Designing a nanobody against adenosylhomocysteine nucleosidase

The surface this nanobody covers on its target, adenosylhomocysteine nucleosidase, combines a helical face with neighbouring strands and loops, where nonpolar side chains lie among polar and charged ones. The starting binder meets it with all three of its binding loops (CDR1, CDR2 and CDR3) and part of its framework.

Target sequence: MNKILIVSALYQEIEAVEHYIEGKSDWKKISANWYVNDKSKKEVFVKVLGVGKVNAAIGTTDAINQVNPDLIVNVGVAGGLDDKLSVGSLVIGTDYVQVDLKTILPENMPVINDTPDYIIEKLSEIAKKKALDYKTGRIATGDFVLYEGRKRRQIKREYNPLAFDMETAAVAQVATAKGIDFVGIRSFSDMANKKTITKLSSNIQKGKNQELRKKVFSEPVELILDYIDIA

Starting binder: QVQLQESGGGLVQPGGSLRLSCAASGFTFPFALESWVRQAPGEGREWVSTIVVIGGSTYYADSVEGRFTIARDNVKNTLYLLMDSLKSDDTAVYYCARLEVLHLVPLNEYWGQGTQVTVSS

A model of the two together, with the target as the first chain:
């Protein structure tokens, strides 16, 4: 594993790459989206995809053609769907499903199982050392914002995911089609429910969400870069 | 740059109706919650109503539910508040606000300048 492609929907989700590297003497910035570790000789490439499955697929394919990576990592935020996790918790993806891709083969859920066990194990070791609140498991993806209770319960029952986002399973699908290893790492920005809508509405003039937002965006990036540093 | 401009306020008698508008421009990000928030003289801000721009779901404070309707014209990028059965307690400056979100993470928060609604005989 020598060339790592890190992708996210928005710059805010990947911004921490530059901040991480600025504090490290082993890392050099070659250009805005390209970093090299002088000690390990590993290269990190960064791509902002845009929101949703189509943008994710186009941007990932373009980045693969330019970089030819050994590992693709999707970082960002997600809605939490696990009762034992909370806002700020982290999910290391094991497998990926698209909840809005209906097929004529109803016995086949479009599950992508392409995160190697050794990557999951190593990321988990680092997460434990960092005392992070985390789980490993399924990430569900769809082209909508999830907040309604009925839909949330339906998705949990049908797919049993830990997290919901708008890109990860599409990136996983592209990686699988290209024969490239993949991992999704997501932090919970919200618990994908109506309570979040009413909380955001009542707190619209308050500044508290800014501090939580910064940590929520940076943690997935810091985890993968810590892995790259020691691998 | 994002700009929000409210209009449609004025003086109305109790039991009357008004429609507020909030014209919005300069968006760089489509995923948002759009809200009406009001502030009566000498009071703090009070949330009135929210619409989820993408899904169209609407939410109301208990004090206005059944009397007010939030709506959005997605072609004109204009948010509305239809106020019926107005009471003296509804007297306030009404602001529109836009909270841009990734999933449900707040990214950016924008406010209009406000429009005065006065309910008086």
């Amino acid at each position: 594993m020598n060339k790592i492609l890190i992708v996210s929907a928005l710059y805010q989700e990947i911004e921490a790459v530059e901040h991480y590297i600025e504090g490290k003497s082993d890392w050099k910035k070659i250009s805005a989206n390209w970093y090299v570790n002088d000690k390990s000789k590993k290269e990190v490439f960064v791509k902002v995809l845009g929101v949703g499955k189509v943008n994710a697929a186009i941007g990932t394919t373009d980045a693969i053609n330019q970089v030819n990576p050994d590992l693709i990592v999707n970082v960002g935020v997600a809605g939490g769907l696990d009762d034992k996790l909370s806002v700020g918790s982290l999910v290391i993806g094991t497998d990926y499903v698209q909840v809005d891709l209906k097929t004529i083969l109803p016995e086949n859920m479009p599950v992508i199982n392409d995160t190697p066990d050794y990557i999951i194990e190593k990321l988990s070791e680092i997460a434990k050392k960092k005392a992070l609140d985390y789980k490993t498991g399924r990430i569900a993806t769809g082209d909508f914002v999830l907040y309604e209770g009925r839909k949330r319960r339906q998705i949990k029952r049908e797919y049993n995911p830990l997290a919901f986002d708008m890109e990860t399973a599409a990136v996983a699908q592209v990686a699988t089609a290209k024969g490239i290893d993949f991992v999704g790492i997501r932090s919970f920005s919200d618990m994908a429910n109506k309570k979040t809508i009413t909380k955001l509405s009542s707190n619209i003039q308050k500044g508290k969400n800014q501090e939580l937002r910064k940590k929520v965006f940076s943690e997935p990036v810091e985890l993968i870069l810590d892995y790259i540093d020691i691998a | 740059q994002v700009q929000l401009q409210e209009s449609g306020g004025g003086l109305v008698q109790p039991g009357g109706s008004l429609r507020l508008s909030c014209a919005a421009s300069g968006f760089t990000f489509p995923f948002a919650l759009e809200s009406w928030v009001r502030q009566a003289p000498g009071e703090g801000r009070e949330w009135v109503s929210t619409i989820v721009v993408i899904g169209g779901s609407t939410y109301y404070a208990d004090s206005v539910e059944g009397r007010f309707t939030i709506a959005r014209d997605n072609v004109k990028n204009t948010l509305y508040l239809l106020m019926d059965s107005l009471k003296s307690d509804d007297t306030a400056v009404y602001y529109c606000a836009r909270l841009e979100v990734l999933h449900l993470v707040p990214l950016n928060e924008y406010w209009g300048q406000g429009t005065q609604v006065t309910v008086s005989s």

All structures and binding effects here are computed, and only experiments could confirm them. Each candidate is made from, and compared with, the best design so far, called the parent. Residues are numbered sequentially along each chain, not by an antibody scheme.

Does T50S, in CDR2, weaken or strengthen binding to the target?

Result: It weakens predicted binding, and the parent stays. The binder's Thr50 forms a hydrogen bond with Ser201 on the target's helical face. Serine keeps the hydroxyl but lacks the methyl group, which may help orient it. The candidate has no reliable modelled placement against which to check that idea.

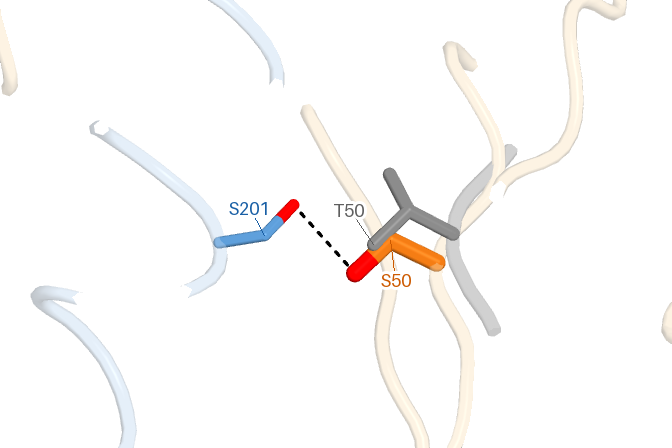
T50S near target Ser201, with the old side chain in gray, the new one in orange and the target in blue. The close-ups each come from a single predicted structure, whose polar contacts are dashed; the description keeps to bonds found in a majority of the models.

Could L102I, in CDR3, boost the binder's affinity for the target?

Result: No, predicted binding stays level, and the change is dropped. The binder's Leu102 rests against target Leu10, Glu13 and Val77. Isoleucine, which branches closer to the backbone, keeps only Leu10, and the backbone hydrogen bond from binder Pro106 to target Arg213 is among the losses elsewhere. The contacts do not explain why this costs so little.

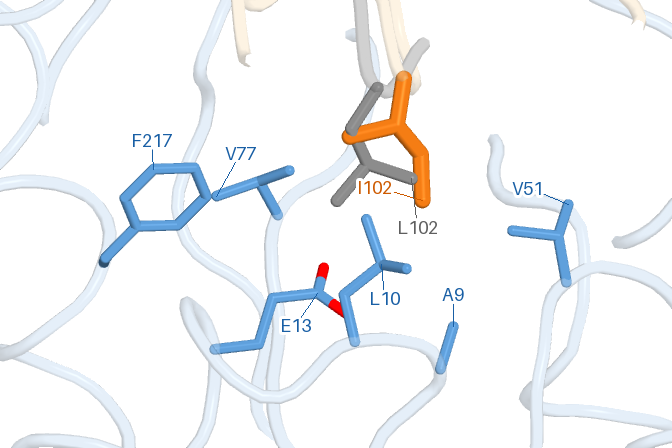
L102I with target residues including Leu10, Glu13 and Val77.

Claim: the candidate with Y59W in CDR2 and H103E in CDR3 binds better than the parent. Agree or disagree?

Result: Disagree; it is predicted to bind worse, and neither change is kept. In the parent, Tyr59 lies against target Lys194 and Ile197, and His103 against target Val77, Asp165 and Met166. The candidate's position on the target is uncertain. Glutamate might be repelled by Asp165, or tryptophan might crowd the helix, but the two effects cannot be separated.

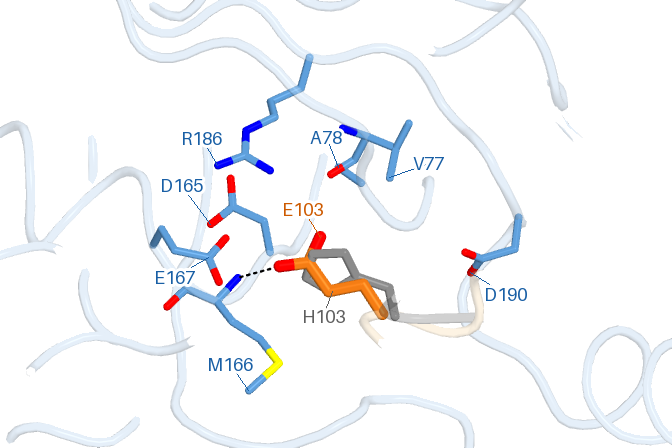
H103E with target residues including Val77, Asp165 and Met166.

What would you expect if V101I and L102W were applied together to CDR3?

Result: Expect stronger binding, probably, and this candidate becomes the parent. The binder's Trp102 keeps leucine's contacts with target Leu10, Glu13 and Val77, reaches Val51 and Met166, and adds a hydrogen bond to Glu13. Its broad ring, which carries an NH donor, seems suited to a nonpolar patch bordered by an acid.

The binder's Val101 only grazes target Leu200, and Ile101 has no lasting contact. Binder Ser57 also lets go of target Tyr147 and Glu148. Tryptophan's contacts are suggestive, but the gain belongs to the pair of changes.

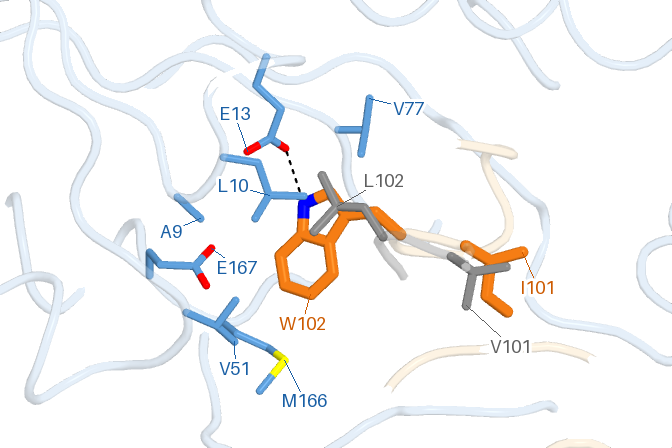
L102W and V101I with target residues including Leu10, Glu13, Val51, Val77 and Met166.

Does L33V, in CDR1, weaken or strengthen binding?

Result: It weakens modelled binding, so Leu33 stays. This binder leucine sits against Ile197 and Leu200 on the target's helix, whereas valine merely brushes Ile204. Binder His103 and Val105 also lose touch with target Ala78 and Val77, respectively. Valine is nonpolar too, but probably too short to fill the same space.

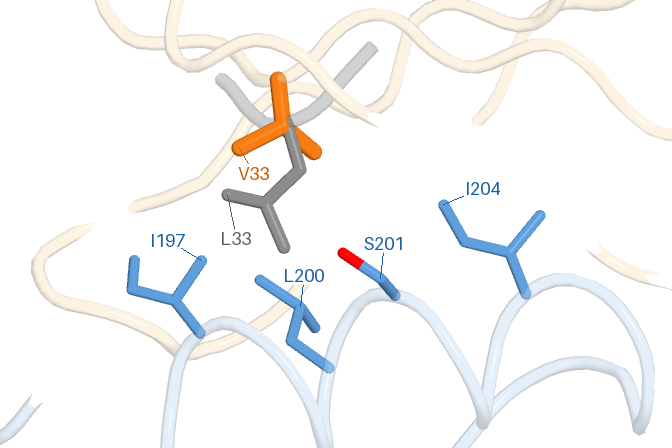
L33V with target Ile197, Leu200, Ser201 and Ile204.

Could L107F, in CDR3, boost affinity for the target?

Result: No, it greatly reduces predicted binding and is set aside. The parent's Leu107 nestles against target Gln12 and Phe217. With phenylalanine, no dependable bound arrangement emerges. A larger, rigid ring may not fit where leucine does, even with an aromatic neighbour on the target.

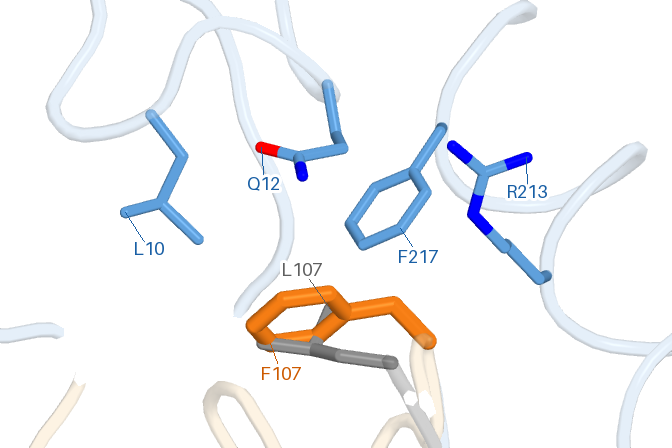
L107F with target Leu10, Gln12, Arg213 and Phe217.

Claim: the candidate with L104Y, in CDR3, is a better binder than the parent. Agree or disagree?

Result: Disagree; predicted binding is about equal, and the parent stands. The binder's Leu104 touches target Ala192, Thr196 and Leu200. Tyrosine keeps Ala192 and Leu200 and exchanges Thr196 for Tyr147 and Ile197. There seems to be room for the ring, but little reward for the extra bulk.

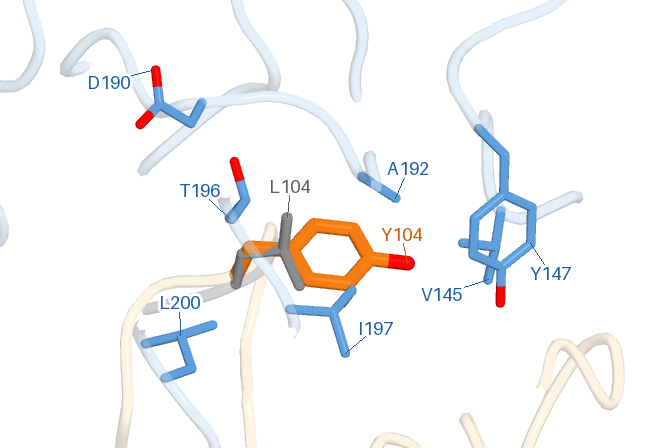
L104Y with target residues including Tyr147, Ala192, Ile197 and Leu200.

What would you expect from V52S, in CDR2?

Result: Expect much weaker binding, so Val52 is retained. This binder valine leans on target Tyr147, and the serine candidate cannot be placed with confidence. A small polar side chain is probably a poor substitute for valine's methyl groups beside an aromatic residue.

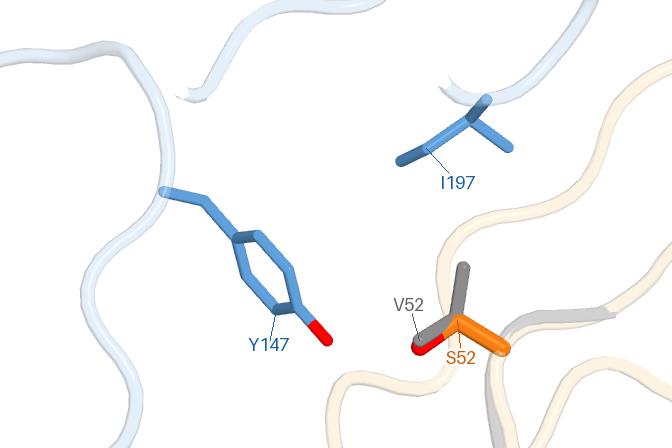
V52S laid onto the parent's pose, with target Tyr147 and Ile197.

Does I54L, in CDR2, weaken or strengthen binding?

Result: It weakens computed binding and is not carried forward. The binder's Ile54 just skims target Tyr147, and leucine makes no consistent contact. Elsewhere, binder Trp102 and Val105 lose target Val77, and binder Leu104 loses target Leu200. Against that, binder Ser57 regains target Tyr147 and Trp102 reaches target Ala9. A shift in how CDR3 sits may be responsible, but these mixed contacts do not settle it.

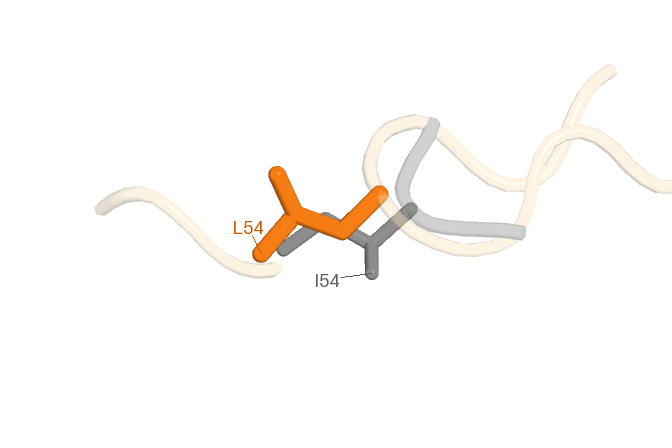
I54L, with no target residue close enough to be drawn.

Could L99R, in CDR3, boost the binder's affinity?

Result: No, predicted binding falls sharply, and the parent keeps Leu99. That leucine meets Ile204 on the target's helix, while the arginine candidate has no trustworthy placement. The likely difficulty is putting a long, charged side chain, which needs water or a polar partner, against a nonpolar surface.

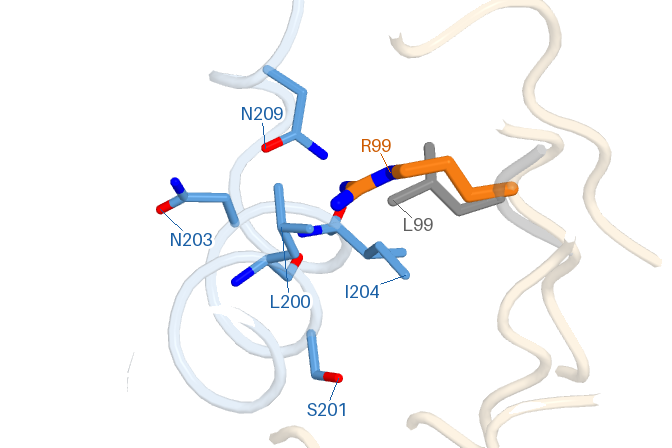
L99R laid onto the parent's pose, with target residues including Leu200 and Ile204.

Claim: G55S, in CDR2, makes a better binder than the parent. Agree or disagree?

Result: Disagree; the two are about equal in predicted binding, and glycine stays. Neither residue at binder position 55 holds a contact with the target, which may be why the swap matters little. Binder Glu109 gains contact with target Ile204, without evident benefit.

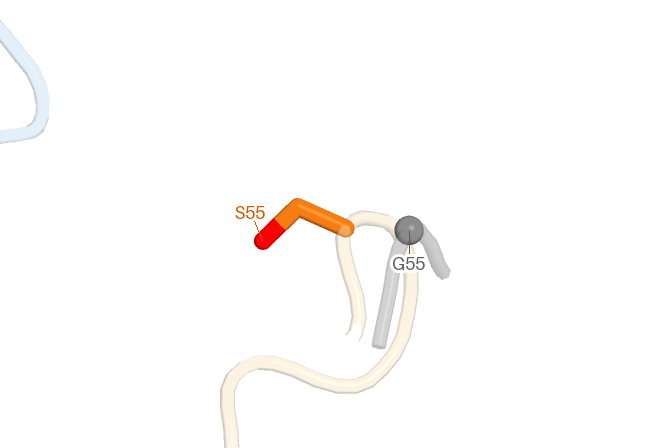
G55S, with no target residue near enough to be shown.

What would you expect if N108D were applied to CDR3?

Result: Expect stronger binding, probably, and the new parent carries N108D alongside V101I and L102W. The binder's Asn108 hardly reaches target Gln12, but Asp108 forms a salt bridge with target Arg213. The two side chains are nearly the same shape, so the negative charge is the likely cause. A salt bridge also appears between binder Glu65 and target Lys194, while binder Leu104 loses target Thr196.

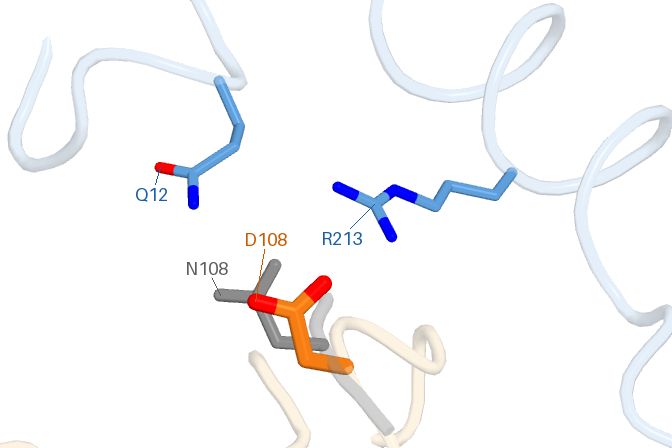
N108D with target Gln12 and Arg213.

Does Y59M, in CDR2, weaken or strengthen binding?

Result: It weakens predicted binding, so Tyr59 remains. This binder tyrosine covers target Asn193, Lys194 and Ile197, of which methionine keeps only Ile197. Despite some gains elsewhere, binder Trp47 and Thr50 lose packing against the helix, and the salt bridge from binder Glu65 disappears. A slim, flexible chain probably supports this edge of the interface less well than tyrosine's flat ring.

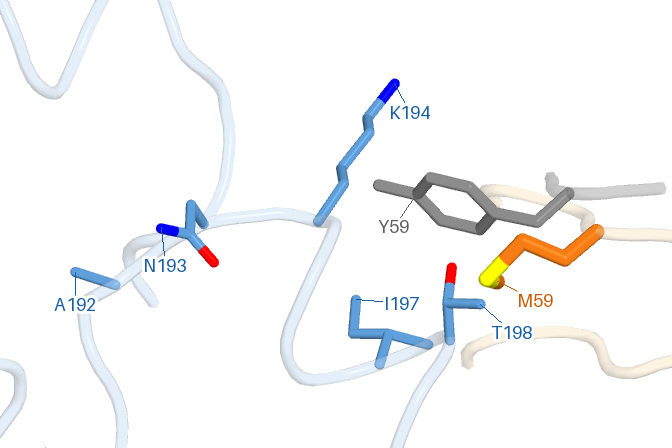
Y59M with target residues including Asn193, Lys194 and Ile197.

Could L33R, in CDR1, boost affinity for the target?

Result: No, binding is predicted to be far weaker, and the change is discarded. The binder's Leu33 lies on target Ile197 and Leu200, and with arginine the modelled complex is unreliable. Those nonpolar residues offer nothing to offset a charge. Taken with L33V, this suggests that the position needs both reach and nonpolar character.

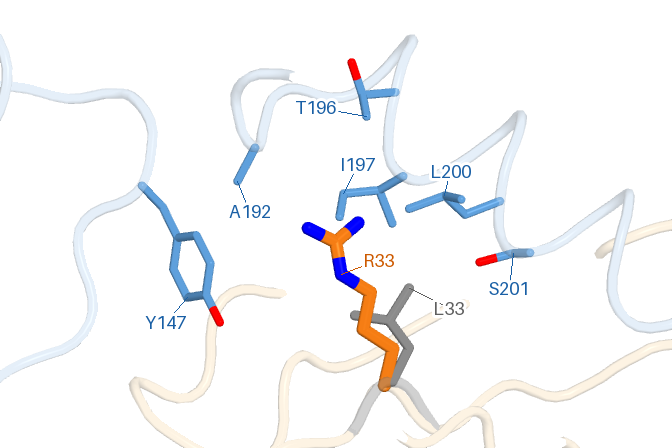
L33R laid onto the parent's pose, with target residues including Ile197 and Leu200.

Claim: the candidate with L104G, in CDR3, binds better than the parent. Agree or disagree?

Result: Agree, it is predicted to bind better and becomes the parent. The binder's Leu104 contacts target Met191, Ala192 and Leu200, whereas Gly104 makes backbone hydrogen bonds to target Ser189 and Asp190. Binder Phe31, Val52 and Leu99 gain target Met166, Ile197 and Leu200, respectively, although binder Trp47 and Thr50 lose some packing and Glu65 loses its salt bridge. Since tyrosine at 104 makes little difference, side-chain packing here may be worth less than the close backbone approach that glycine allows.

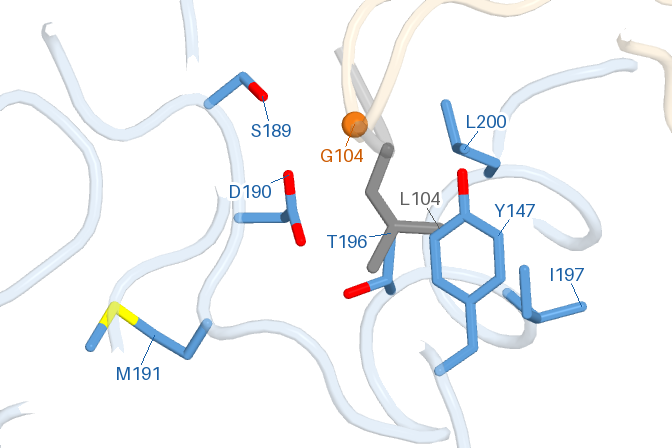
L104G with target residues including Ser189, Asp190, Met191 and Leu200.

The best design overall carries V101I, L102W, L104G and N108D. It is predicted to bind far better than the starting nanobody, and its interface is modelled with confidence.

Final binder: QVQLQESGGGLVQPGGSLRLSCAASGFTFPFALESWVRQAPGEGREWVSTIVVIGGSTYYADSVEGRFTIARDNVKNTLYLLMDSLKSDDTAVYYCARLEIWHGVPLDEYWGQGTQVTVSS

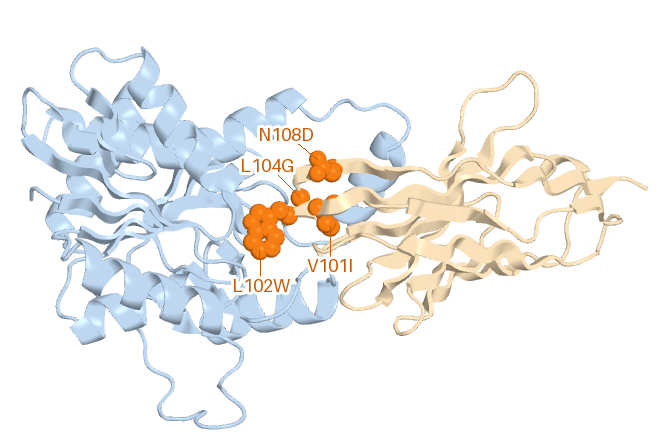
The whole final complex, with the target in pale blue, the binder in pale orange and the side chains that differ from the start as orange spheres.

Along the target's helical face, the predictions favor nonpolar side chains of sufficient reach. Binder Leu33 and Leu99 together cover target Ile197, Leu200 and Ile204, and binder Tyr59 lies against target Lys194 and Ile197. They also favor keeping binder Thr50 as the hydrogen-bond partner of target Ser201, and binder Val52 against target Tyr147.

In CDR3, the favored design has a large aromatic donor, Trp102 (introduced together with Ile101), on the patch around target Leu10, Glu13 and Val77. Beside it, binder His103 and Val105 also contact Val77. The predictions prefer glycine at 104, for backbone hydrogen bonds, and leucine at 107, against target Phe217. They also prefer an acid at 108, although its salt bridge to target Arg213 is not among the final design's contacts.

The predictions weigh most heavily against arginine at binder positions 33 and 99, serine at 52 and phenylalanine at 107. Even conservative changes such as T50S, L33V and I54L lower expected binding, so this target appears to want a close match in shape as well as in chemistry.